# Shaping a minibinder to a MarR family regulator

The target is a MarR family winged helix-turn-helix transcriptional regulator from Actinoplanes, possibly one domain of the full protein.

Target sequence: MVTTAEEMPVAPDDTEPPMHTTALSALAPLSFGTLTLWRAMHNFANDMLLELGLYPGQELILLQLYDADGQTHTDLQRAVRLDHSTVSRTVRRMEQAGLLTRSPGEKDKRAMVVSLTEQGRALQPRVVELWSTVETVMTEILTNDQQSDFIELASRLEQKLLTARLNARRTSS

Starting binder, 77 residues: PPGMTLEERARRAERLARRFRRLFFRYKDARAAGASPEELGRIARRILRVIRRLERLGPSFTASFHLVQFKKELASR

Predicted starting complex, target first:
Amino acid sequence: MVTTAEEMPVAPDDTEPPMHTTALSALAPLSFGTLTLWRAMHNFANDMLLELGLYPGQELILLQLYDADGQTHTDLQRAVRLDHSTVSRTVRRMEQAGLLTRSPGEKDKRAMVVSLTEQGRALQPRVVELWSTVETVMTEILTNDQQSDFIELASRLEQKLLTARLNARRTSS
Amino acid sequence: PPGMTLEERARRAERLARRFRRLFFRYKDARAAGASPEELGRIARRILRVIRRLERLGPSFTASFHLVQFKKELASR
């Protein structure tokens, strides 16, 4: 990919003005810290998911179905907070891999229902262990109080952003 | 119970998950404070009851995840 080893400027001299550098982490520490934390956790989990033969995002669908099998596309979209096309593509790939099936709903045949196969259900213990490992790695440097505070703050920030997004969509026409 | 909506089941599961976390933190604090095996056993039984209630409610991933978390804590000696 990128292999640039070094691109240091020519040695500084006494007359050269100091460089002004403002990192995003200094300008927007909450936003940048949240983004990089998510990326680190995501990459760590995805390495383990690949060992299970899962592509990124598929585990989110599995998590929903493990707890409530037989959900509609709309149910899944809301639960995983992804748009329709992304969920459709993910579900199609998982069906092709034999992890789930789609069928018309009993009460509303227009609503496609997504259900686990035996193969998809059999992965549950490994997916449980995966996320238990991620949780353990993240929490082992935290006190109980720090964990509680982080969970509370993360939830409040998520709700604030969800509300702000809804309000912005109402006013941007 | 039969006929429960996905939303009601999710709310109940969330309440049980929060109760698990409170009991789990209580267990860890009590052990660090040198609580008796009897006191630790009482808290552990409450933790397991929450996990069983999750199992009966139906969210098998959530129940299994909490069981694995608790087992890892028990083994961390």

The site is mostly helical. It takes in the target's L63, Y66 and D67, the nearby Q71 and D75, a stretch from Q124 to T136, and a patch from N144 to I151. The binder faces it with helix 1, helix 3 and the loop leading into helix 3.

All structures and binding outcomes here are computed predictions, with no measured affinities behind them. Each mutant is made from the best design so far, the current lead, and compared with it. Replacements always refer to binder residues.

## Helix 1 and the entrance to helix 3

Problem: What happens when R21F in helix 1 is combined with F61H in helix 3?

Solution: Predicted affinity falls sharply, and the mutant has no reliable bound pose. In the starting design, R21 rests against the target's I151, while F61 lies among the target's L63, Y66, V127 and V128. A smaller, more polar histidine plausibly suits that hydrophobic patch poorly, though either replacement could be responsible.

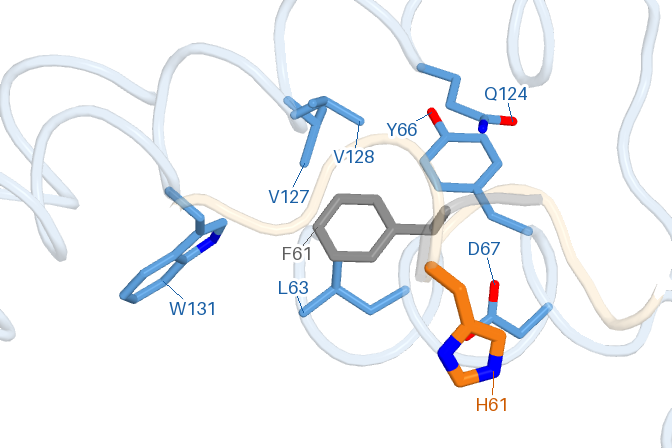
F61H overlaid on the starting pose near the target's L63, Y66, V127 and V128, with the old side chain gray, the new one orange and target residues blue. Each close-up shows one of several predicted models, with close polar atoms joined by dashes; the text counts only contacts that most of the models share.

Problem: How does the binder respond to G58S, in the loop before helix 3?

Solution: This replacement is predicted to impair binding severely, leaving no dependable pose. G58 only grazes the target's Y66 and D67, so lost contacts explain little. The loop may need a backbone shape that glycine adopts easily, or may lack room for a side chain.

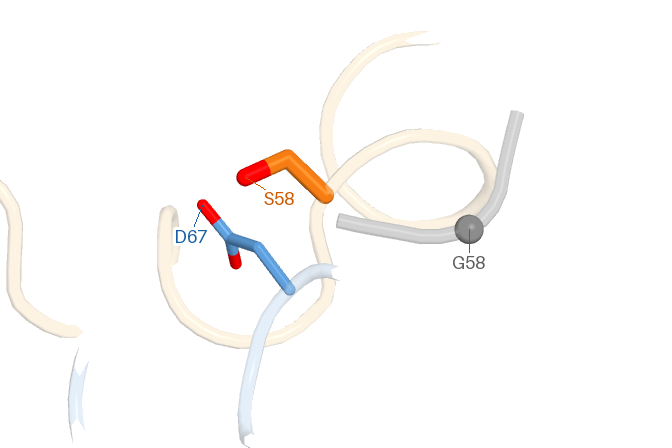
G58S overlaid on the starting pose beside the target's D67.

Problem: What do L6Y and F25L, both in helix 1, do together?

Solution: Predicted affinity drops steeply, and the complex cannot be placed with confidence. L6 originally leans on the target's Q71 and D75. F25 lies against the target's N144 and Q147, with its backbone hydrogen-bonded to N144. Tyrosine might crowd the first spot, or leucine underfill the second, but the effects cannot be separated.

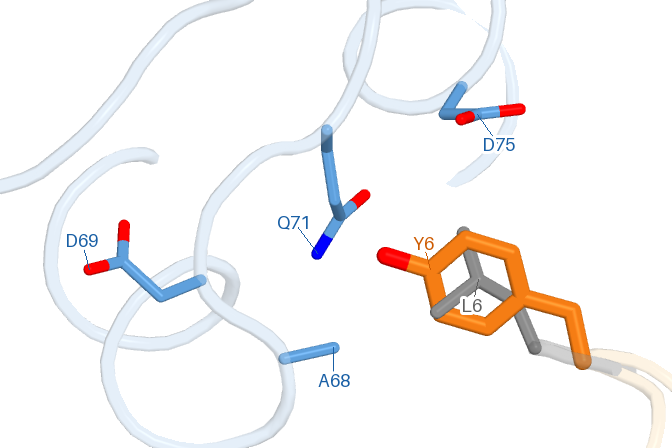
L6Y with the target's A68, D69, Q71 and D75.

Problem: And if F25L is paired with F61K?

Solution: The pair is predicted to impair binding heavily, again without a credible pose. Lysine would bring a charge into the hydrophobic patch that F61 occupies. Like the histidine mutant, this suggests a preference for a nonpolar ring there, but F25L is also present and may contribute. The starting design remains the current lead.

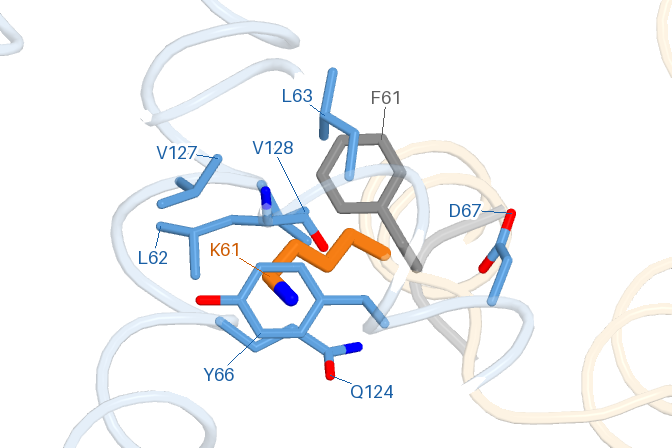
F61K overlaid on the starting pose among the target's L63, Y66, V127 and V128.

## Along helix 3 and its loop

Problem: What follows from S64Q, which lengthens a polar side chain in helix 3?

Solution: Predicted affinity rises. Serine simply sits against the target's V128, whereas glutamine keeps that contact and also hydrogen-bonds to the target's Q124. Its extra reach probably lets the amide find a partner while its carbon chain stays beside the valine. S64Q is carried forward.

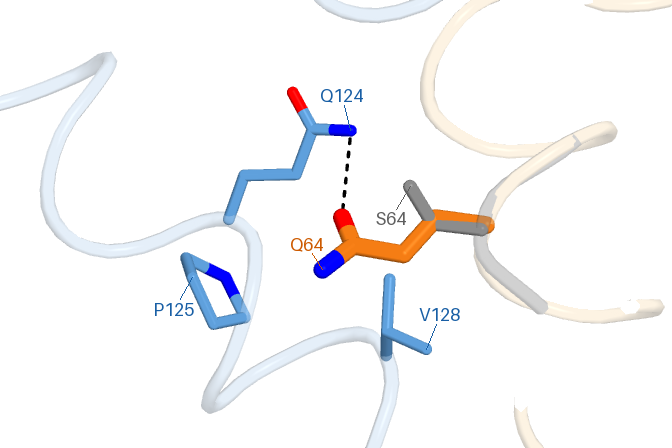
S64Q with the target's Q124, P125 and V128.

Problem: Farther along helix 3, what is the effect of K72L?

Solution: The mutant shows a large fall in predicted affinity. In the current lead, K72 hydrogen-bonds to the target's S132. Leucine cannot do so and merely brushes the target's T136. The binder's S60 picks up a hydrogen bond to the backbone of the target's Y66, apparently without compensating. This polar stretch seems to suit a long, charged side chain.

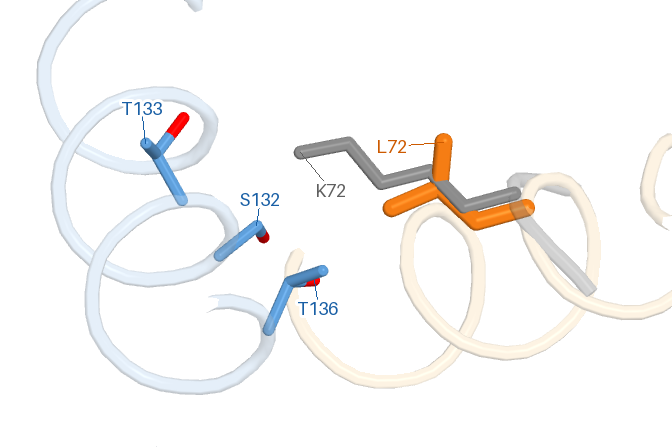
K72L with the target's S132, T133 and T136.

Problem: How does P59A, in the loop, compare with the current lead?

Solution: It is predicted to improve binding. Proline and alanine both nestle against the target's D67, so the contacts do not explain the gain. Perhaps removing the proline ring lets the entrance to helix 3 settle more comfortably. The current lead now carries S64Q and P59A.

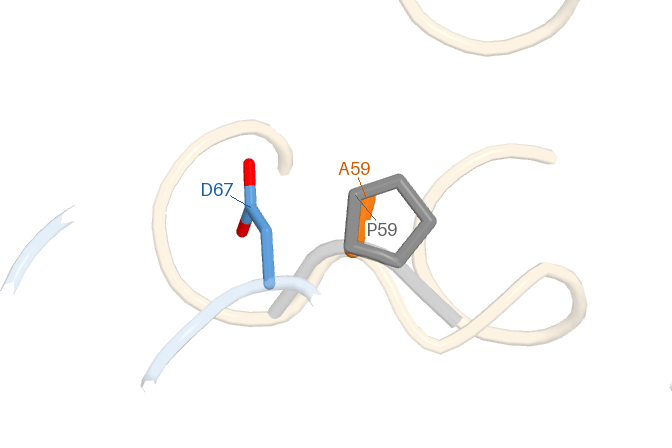
P59A beside the target's D67.

## Polar surfaces of the site

Problem: What does A10K, early in helix 1, do to the design?

Solution: Predicted affinity is essentially unchanged. Alanine has no lasting contact with the target, while lysine reaches the target's Q64 and Q71 and hydrogen-bonds to both. Such bonds may only just repay the cost of displacing water and restraining a flexible side chain. The replacement is not kept.

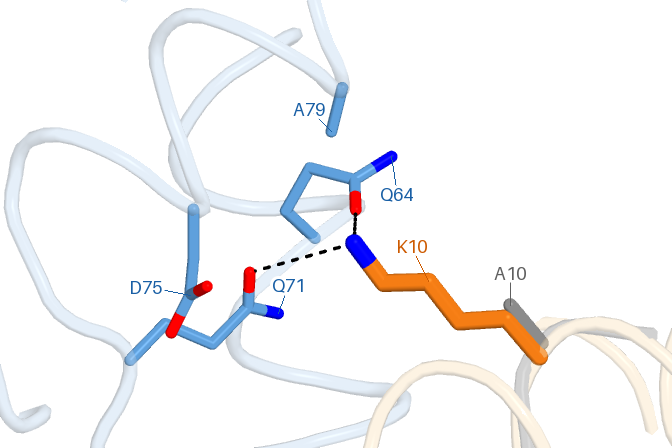
A10K with the target's Q64, Q71, D75 and A79.

Problem: How does a mutant with D29L in helix 1 and K72Q in helix 3 fare?

Solution: Together they are predicted to impair binding. D29 hydrogen-bonds to the target's N144, which leucine hardly reaches. K72, by now forming a salt bridge with the target's E129 as well as its bond to S132, gives way to a glutamine that bonds to T136 instead. The binder's F25 also loses its backbone bond to N144, while K28 comes to rest against that residue. Polar interactions suffer in both regions, so neither replacement can be singled out.

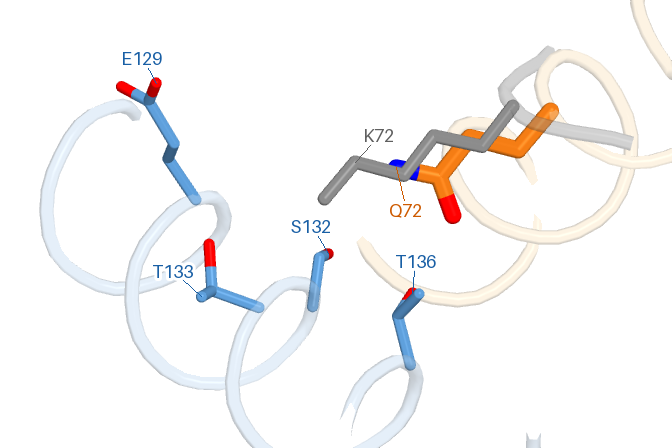
K72Q with the target's E129, S132, T133 and T136.

Problem: What about S60V, at the start of helix 3?

Solution: Predicted affinity falls. S60 hydrogen-bonds through its backbone to the target's D67 and Q124, and through its hydroxyl to Q124. Valine retains only the backbone bond to D67. The binder's Q64 also loses its bond to the target's Q124, and K72 its bond to the target's S132. The small hydroxyl side chain probably helps seat the whole helix.

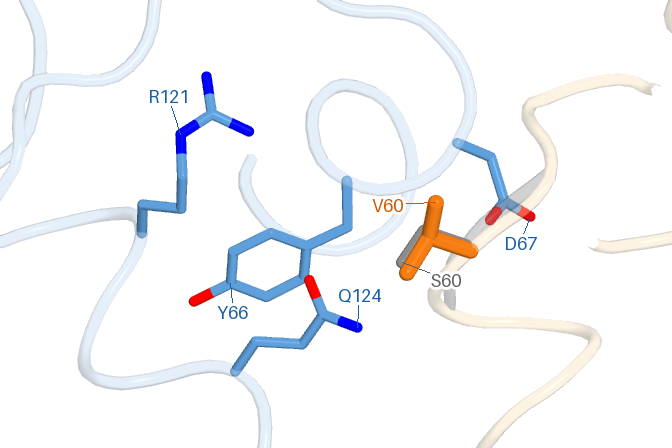
S60V with the target's Y66, D67, R121 and Q124.

## The surfaces around the target's W131 and N144

Problem: In the middle of helix 3, what comes of F65V?

Solution: A large drop in affinity is predicted. F65 spreads across the target's W131, S132 and E135, whereas valine leaves all of these and meets V128 instead. In helix 1, F25 loses its backbone bond to the target's N144, and K28 settles against that asparagine. Valine seems too short to cover this surface, and the binder may shift as a result.

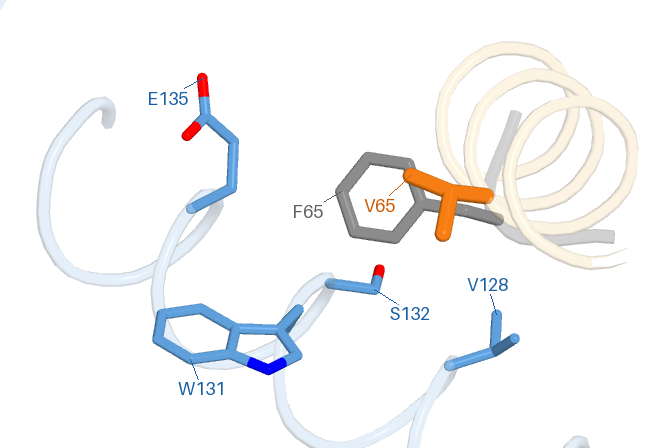
F65V with the target's V128, W131, S132 and E135.

Problem: What does F65M do at the same position?

Solution: Methionine is predicted to impair binding too, though less severely. It reaches the target's V128 and W131 but gives up S132 and E135. The binder's F25 loses its backbone bond to N144, and K72 its salt bridge with E129. New contacts, from F25 to the target's I151 and from K28 to its N144 and Q147, do not appear to make up for this. A flexible chain seems an incomplete substitute for a broad ring.

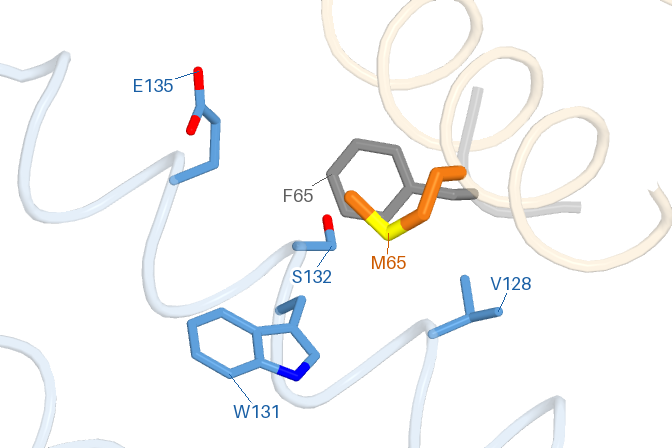
F65M with the target's V128, W131, S132 and E135.

Problem: Back in helix 1, how does F25Y perform?

Solution: Predicted affinity holds about level. Tyrosine preserves the backbone bond to the target's N144 and the packing against N144 and Q147, and it additionally touches S148. The polar surroundings seem to accommodate the hydroxyl without rewarding it. The current lead keeps F25.

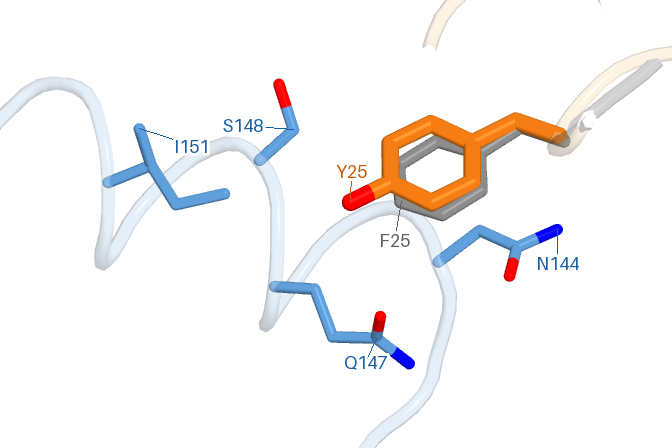
F25Y with the target's N144, Q147, S148 and I151.

Problem: How does the branched side chain of F65I compare with phenylalanine?

Solution: It lowers predicted affinity. Like methionine, isoleucine contacts the target's V128 and W131 while losing S132 and E135. Both retain W131 and cost less than valine, which does not. The series suggests that reaching the tryptophan matters, and that a flat aromatic ring covers this surface best.

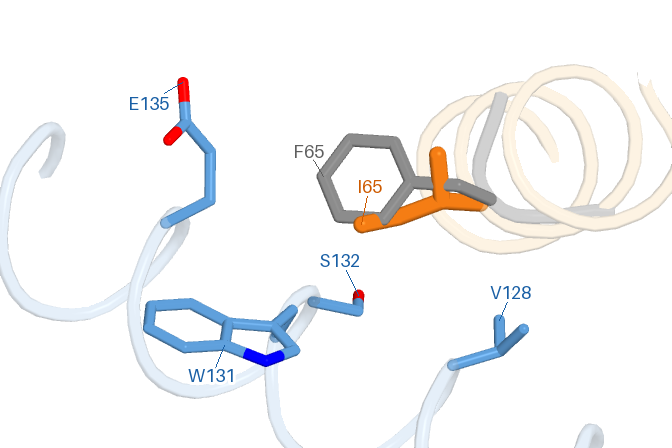
F65I with the target's V128, W131, S132 and E135.

Problem: What is the outcome of K28L in helix 1?

Solution: The replacement is predicted to impair binding. Lysine hydrogen-bonds to the target's N144, while leucine can only lie against it, and the backbone bond from the binder's F25 to N144 disappears as well. The asparagine's amide appears to need polar partners more than hydrophobic cover.

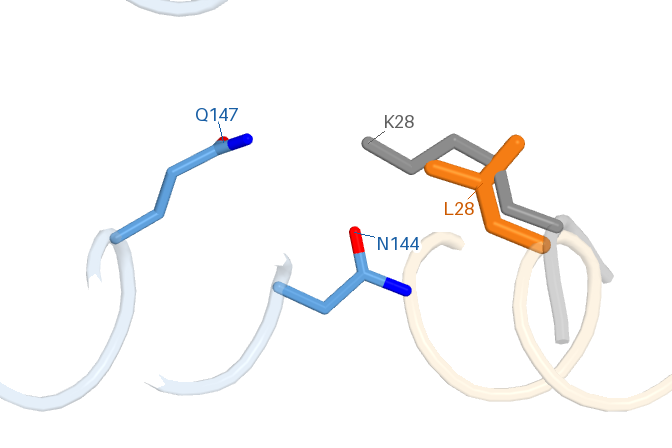
K28L with the target's N144 and Q147.

## Helix 3 opposite the target's S132 and E135

Problem: What does Q69H do to the current lead?

Solution: Predicted affinity barely moves. Glutamine touches and hydrogen-bonds to the target's S132, while histidine exchanges this for packing against the target's E135. The bond to S132 thus seems replaceable from this position. Q69H is not carried forward.

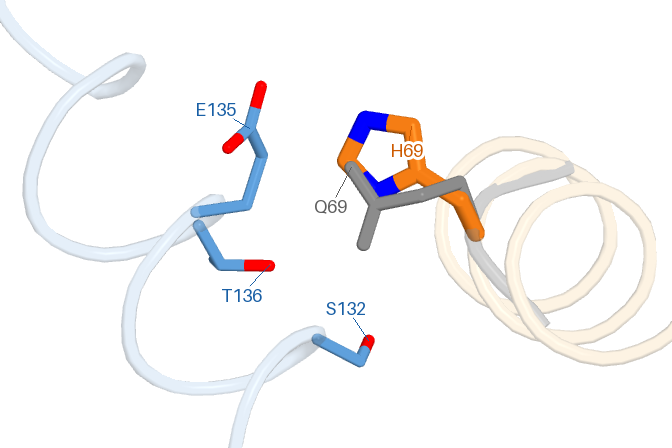
Q69H with the target's S132, E135 and T136.

Problem: What happens when Q69M is combined with E73Y, a turn farther along helix 3?

Solution: The pair is predicted to improve binding. Methionine gives up glutamine's hydrogen bond but lies across both S132 and E135 of the target, and the binder's K72 now packs against S132 too. Neither glutamate nor tyrosine at position 73 makes a persistent target contact. Broader packing by methionine is a plausible cause, but tyrosine could act indirectly, through the helix or the binder's charge, so the credit belongs to the pair. Both are kept.

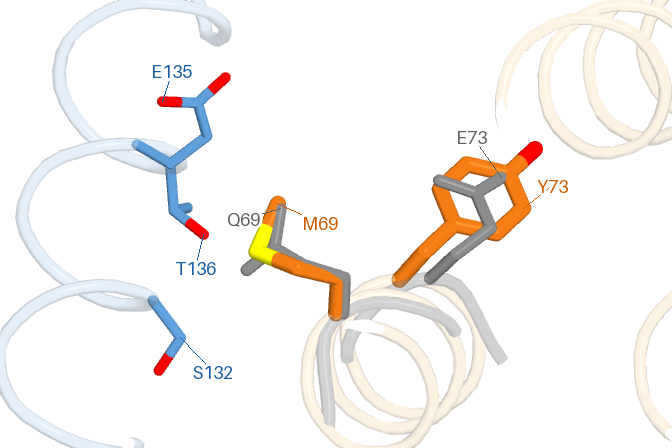
Q69M and E73Y with the target's S132, E135 and T136.

## The interface as a whole

The best design carries P59A, S64Q, Q69M and E73Y. It is predicted to bind far better than the starting design, and its interface is modelled with confidence.

Final binder: PPGMTLEERARRAERLARRFRRLFFRYKDARAAGASPEELGRIARRILRVIRRLERLGASFTAQFHLVMFKKYLASR

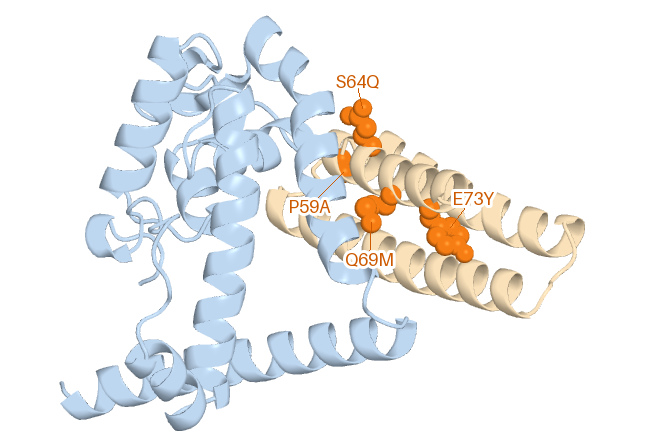
The final complex, with the target pale blue, the binder pale orange and the side chains that differ from the start as orange spheres.

The predictions favor a binder whose helix 3 carries the interface with aromatic rings flanked by polar side chains. F65 covers the target's W131, and every aliphatic substitute tried lowers predicted affinity. F61 fills the hydrophobic patch around the target's L63, Y66, V127 and V128, although it is only ever replaced alongside another residue.

Around these rings, the models prefer serine at binder position 60 and glutamine at 64 for the target's Q124, and lysine at 72 for its E129 and S132. The loop does best with glycine at 58 and alanine at 59, and methionine at 69 is favored together with tyrosine at 73. On helix 1, phenylalanine or tyrosine suits position 25, with K28 and probably D29 supplying polar partners for the target's N144.

The predictions argue against shrinking F65, adding a side chain at 58, and placing hydrophobic residues at 28, 60 or 72. Extra peripheral contacts, such as those from binder positions 10 and 25, bring no predicted gain by themselves.